The binder covered a patch of exposed loops and short stretches of strand on an RCK C-terminal domain-containing protein from Clostridia. This surface offered small and aliphatic side chains, accessible backbone groups and a few charges. The binder was a 116-residue nanobody, numbered sequentially rather than by an antibody scheme.

Target: MAALMLRPTVISFLDMNTHVGDVILDLEDVVLGPSSPLLGQTLRAVKIPEKTGLIVLAIKKAAGQMIFNPGSDEKLLVGDSMIVLGTDEQINALKRLSHDSGERACP

Starting nanobody: EVKLVESGGGLVQPGGSLRLSCAASGSISSFLAIGWYRQTPGKQRDLVADILSDGRTIYGDSVKGRFTISRDNTKNTVYLQMNSLKPEDTAVYYCYGVDSSRNNYWGQGTQVTVSS

This is the structural model for those sequences.
């Protein structure tokens, strides 16, 4: 509630992701596993917004730094987490592109 | 706990070669990736090279074609062969690894200076 008193517009925007015309937007992280075909590629090359409709807000690098609004030349590495905004369907599309489950890596 | 220790840094002339070694105090067979980052003063750490558990390698664009990463699991050691060195390669080189539980491991760094 303290954030509402200071930043009511920000709180209202965050509330939108639950009930906007039957569309629910989630803020989630998608971790790149060792079998991912996205490894070694740049954000430009993978074209996540074009393929999924997601917004990539940030990347938490496995090496430790958080990169907000990452550039198109940022390389995706194992253990990186993509912080994304989108619907469950869009997030699942990203997980399929990245083979996040690990099950596809011939378990 | 695994400790990573770099060696092989030093001063070299442009066009020269160096080989860095990263010795692990324990097994690296469970690591998802192990490799090298470098940092120049006032800048963020940059990926140099990474070798994945399945043997795939990933290189930073500025070093691709000149540097080669390799791994020797019997010695728990990762090597970085650096050829055709340029003054722009001057940096502290850090060994870095991430294990299957996503724990991160960093070495203390070794200085590489490329200068005439």

All structures and binding effects described here were computed, and only experiments could confirm them.

In the starting model, the nanobody's CDR1 and CDR2 lay over the target's P34 to G40 loop, L77 and V78, while CDR3 reached target V31, A62 and A63. The framework also took part: binder Y37 and W106 rested on target A63, binder L47 met target L77, and binder D61 formed a salt bridge with target K75. Each mutant was made from, and compared with, the best design so far, called the working design.

## Mutant 1: positions 58 and 96

I58->L with Y96->F was predicted to bind more weakly. Binder I58 had rested against target L39, G40 and L77, and Y96 had hydrogen-bonded to the backbone of target A62 and A63. Leucine branches differently and phenylalanine lacks the hydroxyl, so either edit could have mattered, but the mutant could not be placed reliably.

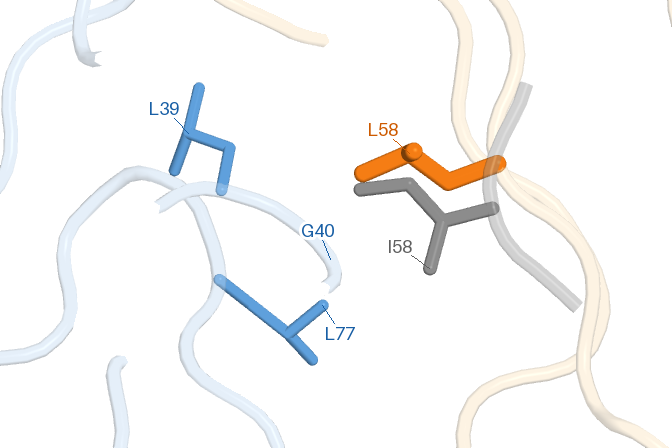
I58->L beside target L39, G40 and L77, with the old side chain gray, the new one orange and the target blue. Here and below, any dashes link polar atoms that lie close in one sampled model; the text follows the consensus of the predictions, so the two can differ.

## Mutant 2: positions 32 and 56

L32->I with R56->Y scored far below the working design. Binder L32 had covered target P34 and V78, while R56 had donated hydrogen bonds to the backbone of target P34 and S36. Tyrosine is a poor mimic of arginine's donors, but with no trustworthy model of the complex, the edits could not be separated.

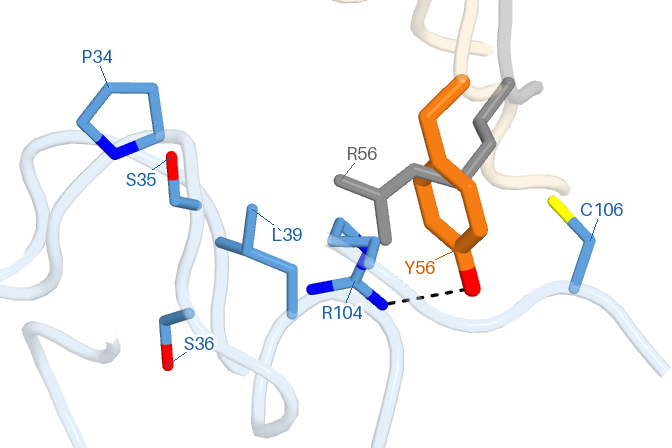
R56->Y near target P34, S35, S36 and L39.

## Mutant 3: position 56

R56->A was computed to be strongly unfavorable, and its binding position was uncertain. Alanine's methyl group cannot hydrogen-bond to target P34 and S36. This lone edit suggested that arginine anchored CDR2 to that loop.

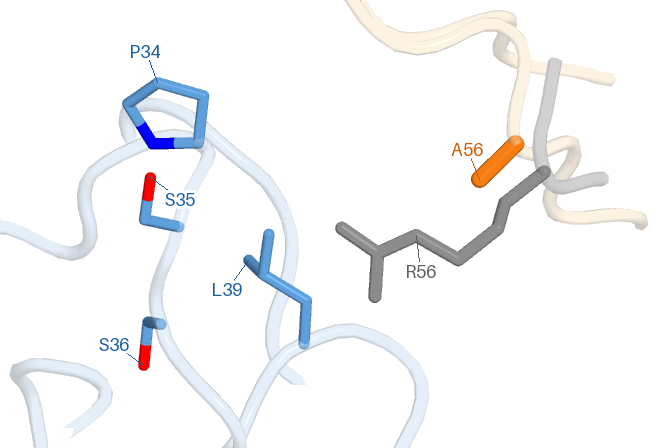
R56->A by target P34, S35, S36 and L39.

## Mutant 4: positions 58 and 98

I58->M with V98->R was predicted to bind much more weakly, with no dependable binding arrangement. Flexible methionine replaced the branched residue against target L39, G40 and L77, and a long cation replaced a valine that grazed target V78. Either could have disturbed this largely nonpolar surface.

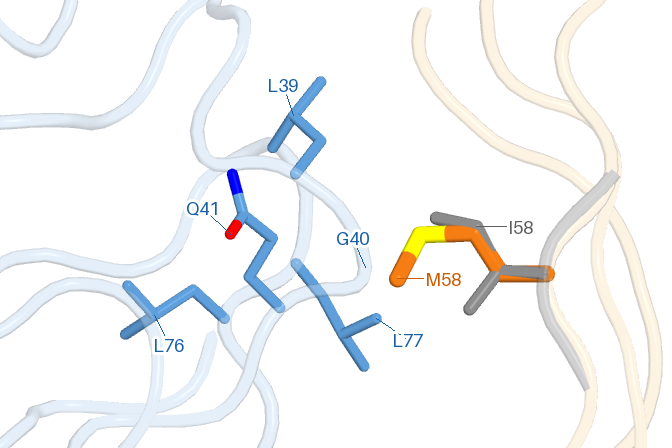
I58->M, laid onto the earlier design's pose, near target L39, G40 and L77.

## Mutant 5: positions 56 and 102

R56->K with R102->N scored far lower. The binder's arginines had bonded to the backbone of target P34 and S36 and leaned on target V31, respectively. Lysine keeps the charge but lacks the broad guanidinium group, and asparagine is much shorter. The model was too uncertain to show their contacts.

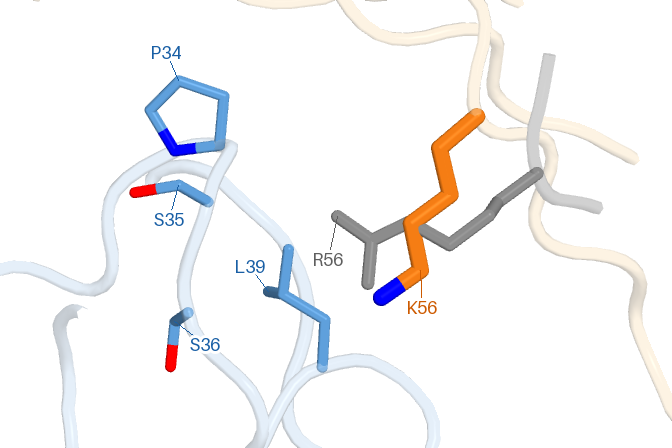
R56->K beside target P34, S35, S36 and L39.

## Mutant 6: positions 32 and 33

L32->Y with A33->G was predicted to bind more tightly and became the working design. Tyrosine covered target P34 and V78 as leucine had, and glycine, like alanine, only brushed V78. Elsewhere, binder Q44 gained a hydrogen bond to target Q65. The ring may have offered a broader face, or glycine may have given it room.

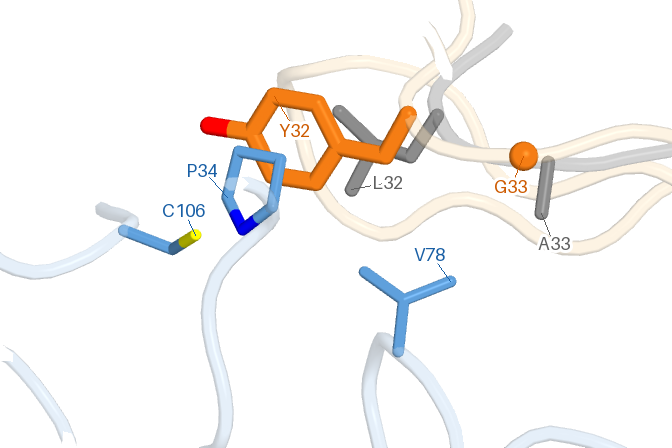
L32->Y and A33->G near target P34 and V78.

## Mutant 7: position 100

S100->G scored below the working design. Neither residue made lasting contact with the target, so the interface offered no explanation. Glycine may have loosened CDR3.

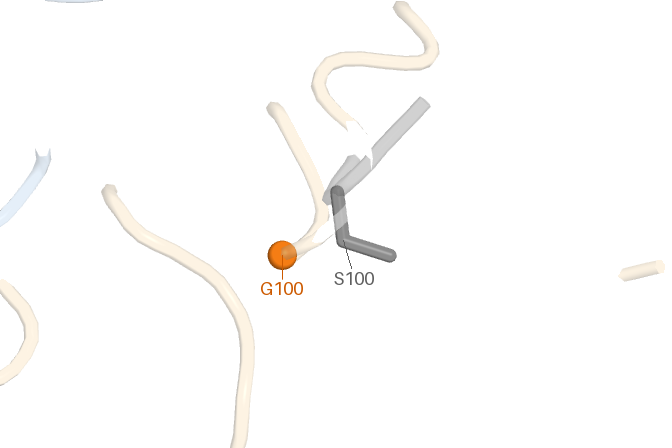
S100->G, with no target residue close enough to be drawn.

## Mutant 8: positions 98 and 104

V98->I with N104->A was computed to be favorable, and both edits were carried forward. Isoleucine kept light contact with target A62 and V78 and extended it to G79. Alanine gave up asparagine's hydrogen bond to the backbone of target A62, and binder Q44 lost its bond to target Q65, but binder R102 gained one to the backbone of target G79. CDR3 may have settled into a better fit, though neither edit could be credited alone.

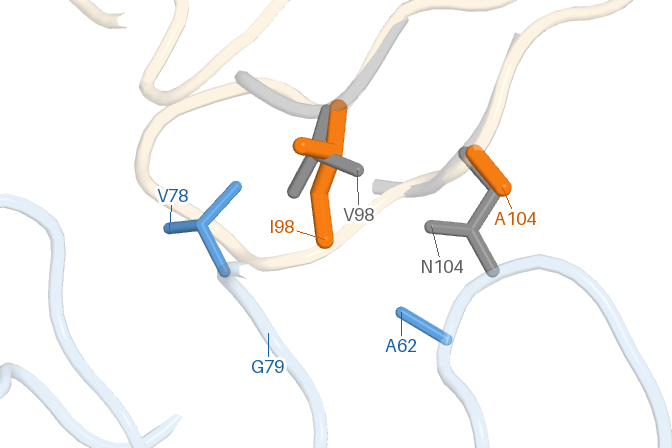
V98->I and N104->A beside target A62, V78 and G79.

## Mutant 9: position 96

Y96->D was predicted to bind far more weakly and could not be positioned with confidence. In the working design, tyrosine had lain against target A63 and bonded to its backbone. Aspartate probably fell short of that site, and its charge would be poorly suited to alanines and backbone carbonyls.

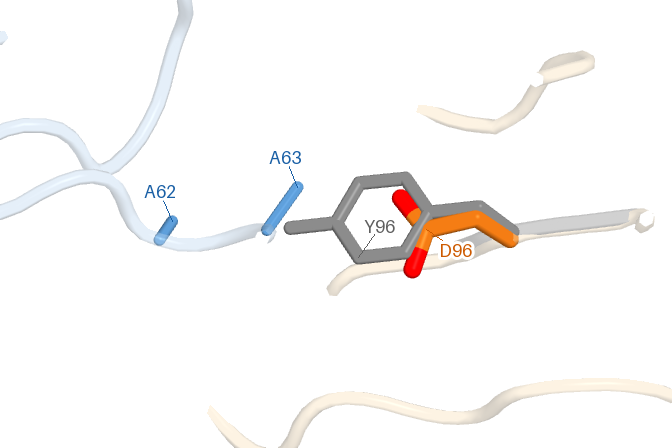
Y96->D, laid onto the earlier design's pose, near target A62 and A63.

## Mutant 10: position 101

S101->D scored about level with the working design and was not kept. Neither side chain engaged the target consistently. Binder R102 lost its bond to the backbone of target G79, suggesting that this bond alone was not decisive.

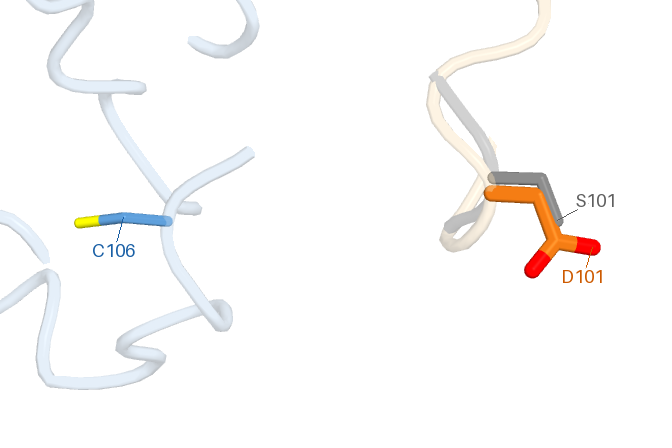
Binder S101->D near target C106.

## Mutant 11: position 50

D50->N was computed to be strongly unfavorable. Both residues made only glancing contact with target V78. Binder R102 lost hydrogen bonds to target G79 and S81, while the backbone of binder Y59 gained one to target K75. The direct contacts did not explain the loss; aspartate's charge may have helped organize the nanobody's binding face.

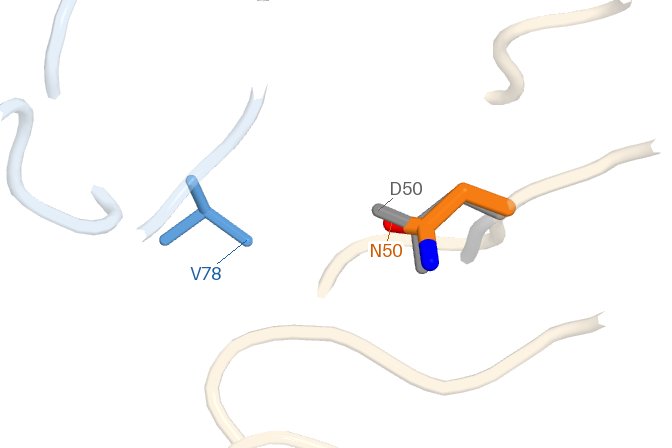
D50->N next to target V78.

## Mutant 12: position 32

Y32->W was predicted to bind more tightly and became the working design. Tryptophan retained tyrosine's contacts with target P34 and V78 and spread onto target V31, G33 and G79. Glycines leave the backbone exposed, so this stretch probably suited a wide, flat ring.

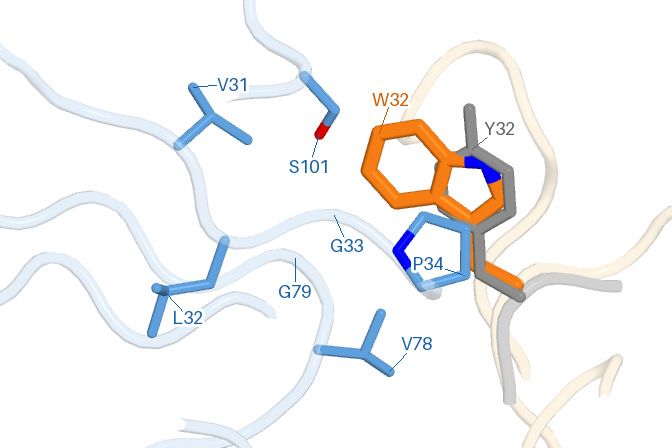
Binder Y32->W against target V31, G33, P34, V78 and G79.

## Mutant 13: positions 32 and 58

W32->I with I58->V scored far below the working design. Isoleucine at 32 reached only target P34 and V78, and valine at 58 kept target G40 and L77 but lost L39. Binder I98 pressed closer to target A62, which apparently did not offset the reduced coverage.

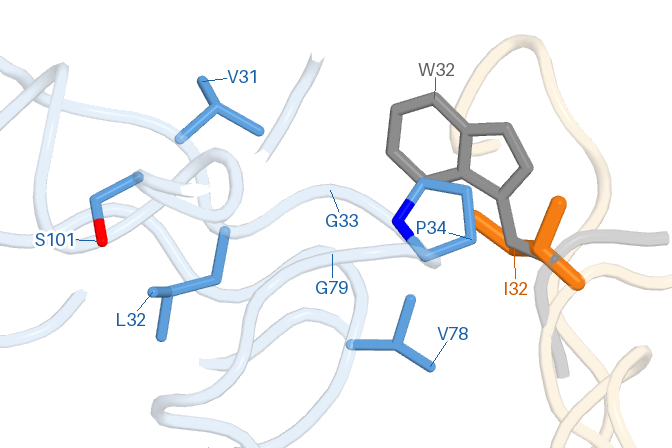
Binder W32->I near target V31, G33, P34, V78 and G79.

## Mutant 14: positions 32 and 98

W32->L with I98->V, restoring two starting residues, was predicted to bind much more weakly. Leucine gave up target V31, G33 and G79. Valine sat against target A62 but no longer brushed V78 or G79, and binder Y96 lost its bonds to the backbone of target A62 and A63. The contacts suggested both a smaller footprint and a shifted CDR3.

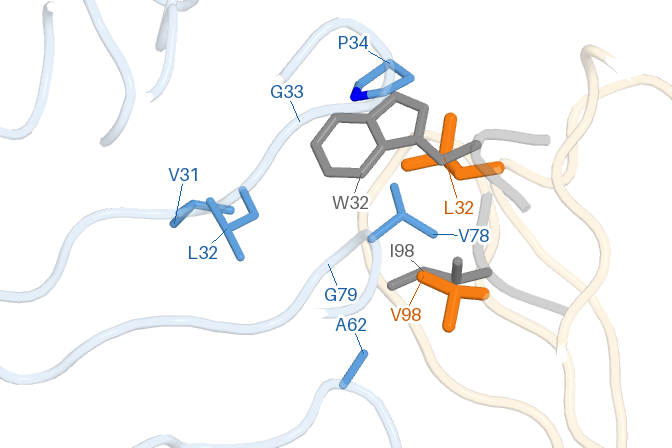
Binder W32->L and I98->V near target V31, P34, A62, V78 and G79.

## Mutant 15: positions 56 and 102

R56->K with R102->N, now on the tryptophan-bearing design, scored lower. Lysine lost the bonds to target P34 and S36 and merely skimmed L39, so positive charge alone did not preserve them. Asparagine kept the bond to the backbone of target G79 but lost V31 and S81, and binder W32 slipped off target G33. The penalty was milder than in mutant 5, perhaps because the rest of the interface held better.

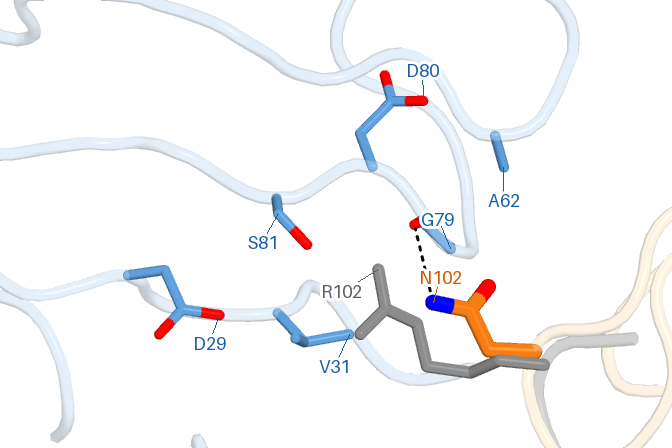
R102->N near target V31, G79, D80 and S81.

## Mutant 16: positions 96 and 98

Y96->R with I98->Y was computed to be highly unfavorable. Arginine only grazed target A62, losing tyrosine's contact with A63 and its bonds to the backbone of both. The new tyrosine at 98 lay against target A62 and G79, while binder R102 lost its bond to G79. A ring at 98 apparently could not stand in for one at 96.

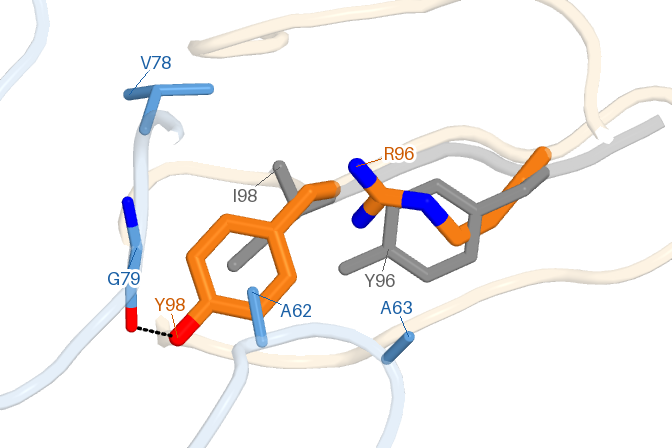
Y96->R and I98->Y beside target A62, A63, V78 and G79.

## Mutant 17: position 52

L52->A was predicted to bind far more weakly. Leucine had bridged target L39 and V78, whereas alanine kept only faint contact with L39. The shorter side chain probably left a gap between these hydrophobic residues.

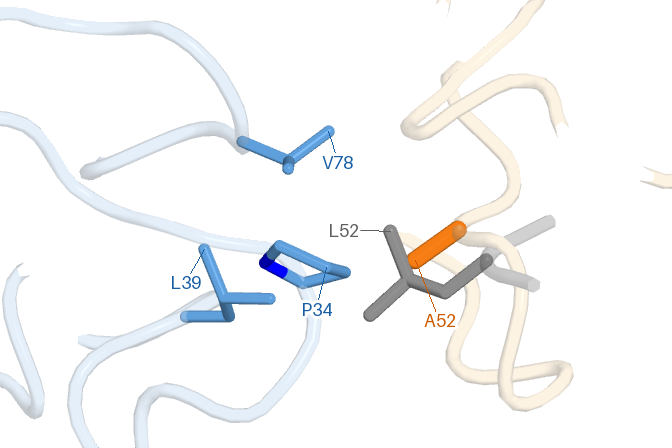
L52->A near target P34, L39 and V78.

## Mutant 18: positions 33 and 96

G33->F with Y96->M scored far lower. Phenylalanine pressed on target A62 and V78, where glycine had only brushed V78. Methionine touched target A62 but lost A63 and tyrosine's hydrogen bonds. Binder L52 and I58 left target L39, binder R56 lost target S36, and binder K64 approached the like-charged target K75. Despite a new bond from the backbone of binder R45 to target Q65, the added bulk may have pushed CDR2 out of place.

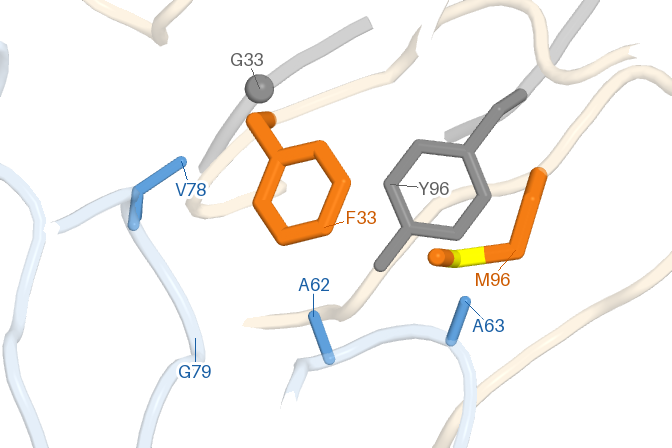
Binder G33->F and Y96->M near target A62, A63, V78 and G79.

## What the predictions favored

The best design overall was mutant 12, carrying L32->W, A33->G, V98->I and N104->A. It scored far above the starting nanobody, with a confidently modelled interface.

Final nanobody: EVKLVESGGGLVQPGGSLRLSCAASGSISSFWGIGWYRQTPGKQRDLVADILSDGRTIYGDSVKGRFTISRDNTKNTVYLQMNSLKPEDTAVYYCYGIDSSRNAYWGQGTQVTVSS

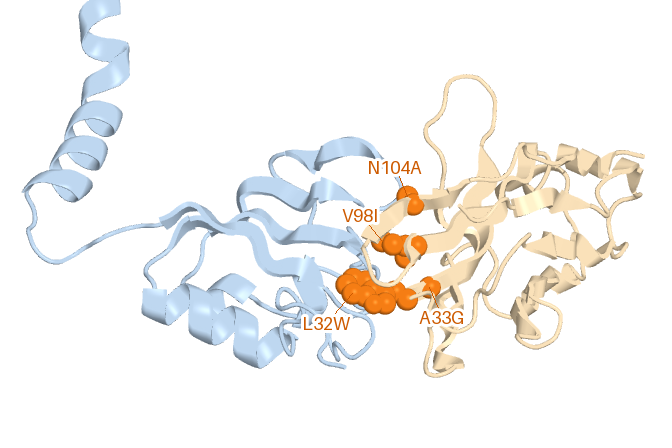
The final complex, with the target pale blue, the binder pale orange and side chains that differ from the start as orange spheres.

The predictions favored a broad aromatic ring at binder position 32, best of all tryptophan, over target V31, G33, P34, V78 and G79. They favored leucine at 52 between target L39 and V78, arginine at 56 for the backbone of target P34 and S36, and tyrosine at 96 for target A62 and A63. Binder G33, I58, I98, R102 and A104 were also preferred, although only paired edits tested them. The framework contacts with target A63, K75 and L77 were present in the final design but never edited.

The edits to avoid were those that shrank the hydrophobic contacts, removed the hydrogen-bond donors at 56 or 96, neutralized binder D50 or put glycine at 100. Overall, the models favored close nonpolar coverage around target V78, held on either side by hydrogen bonds to exposed loop backbone.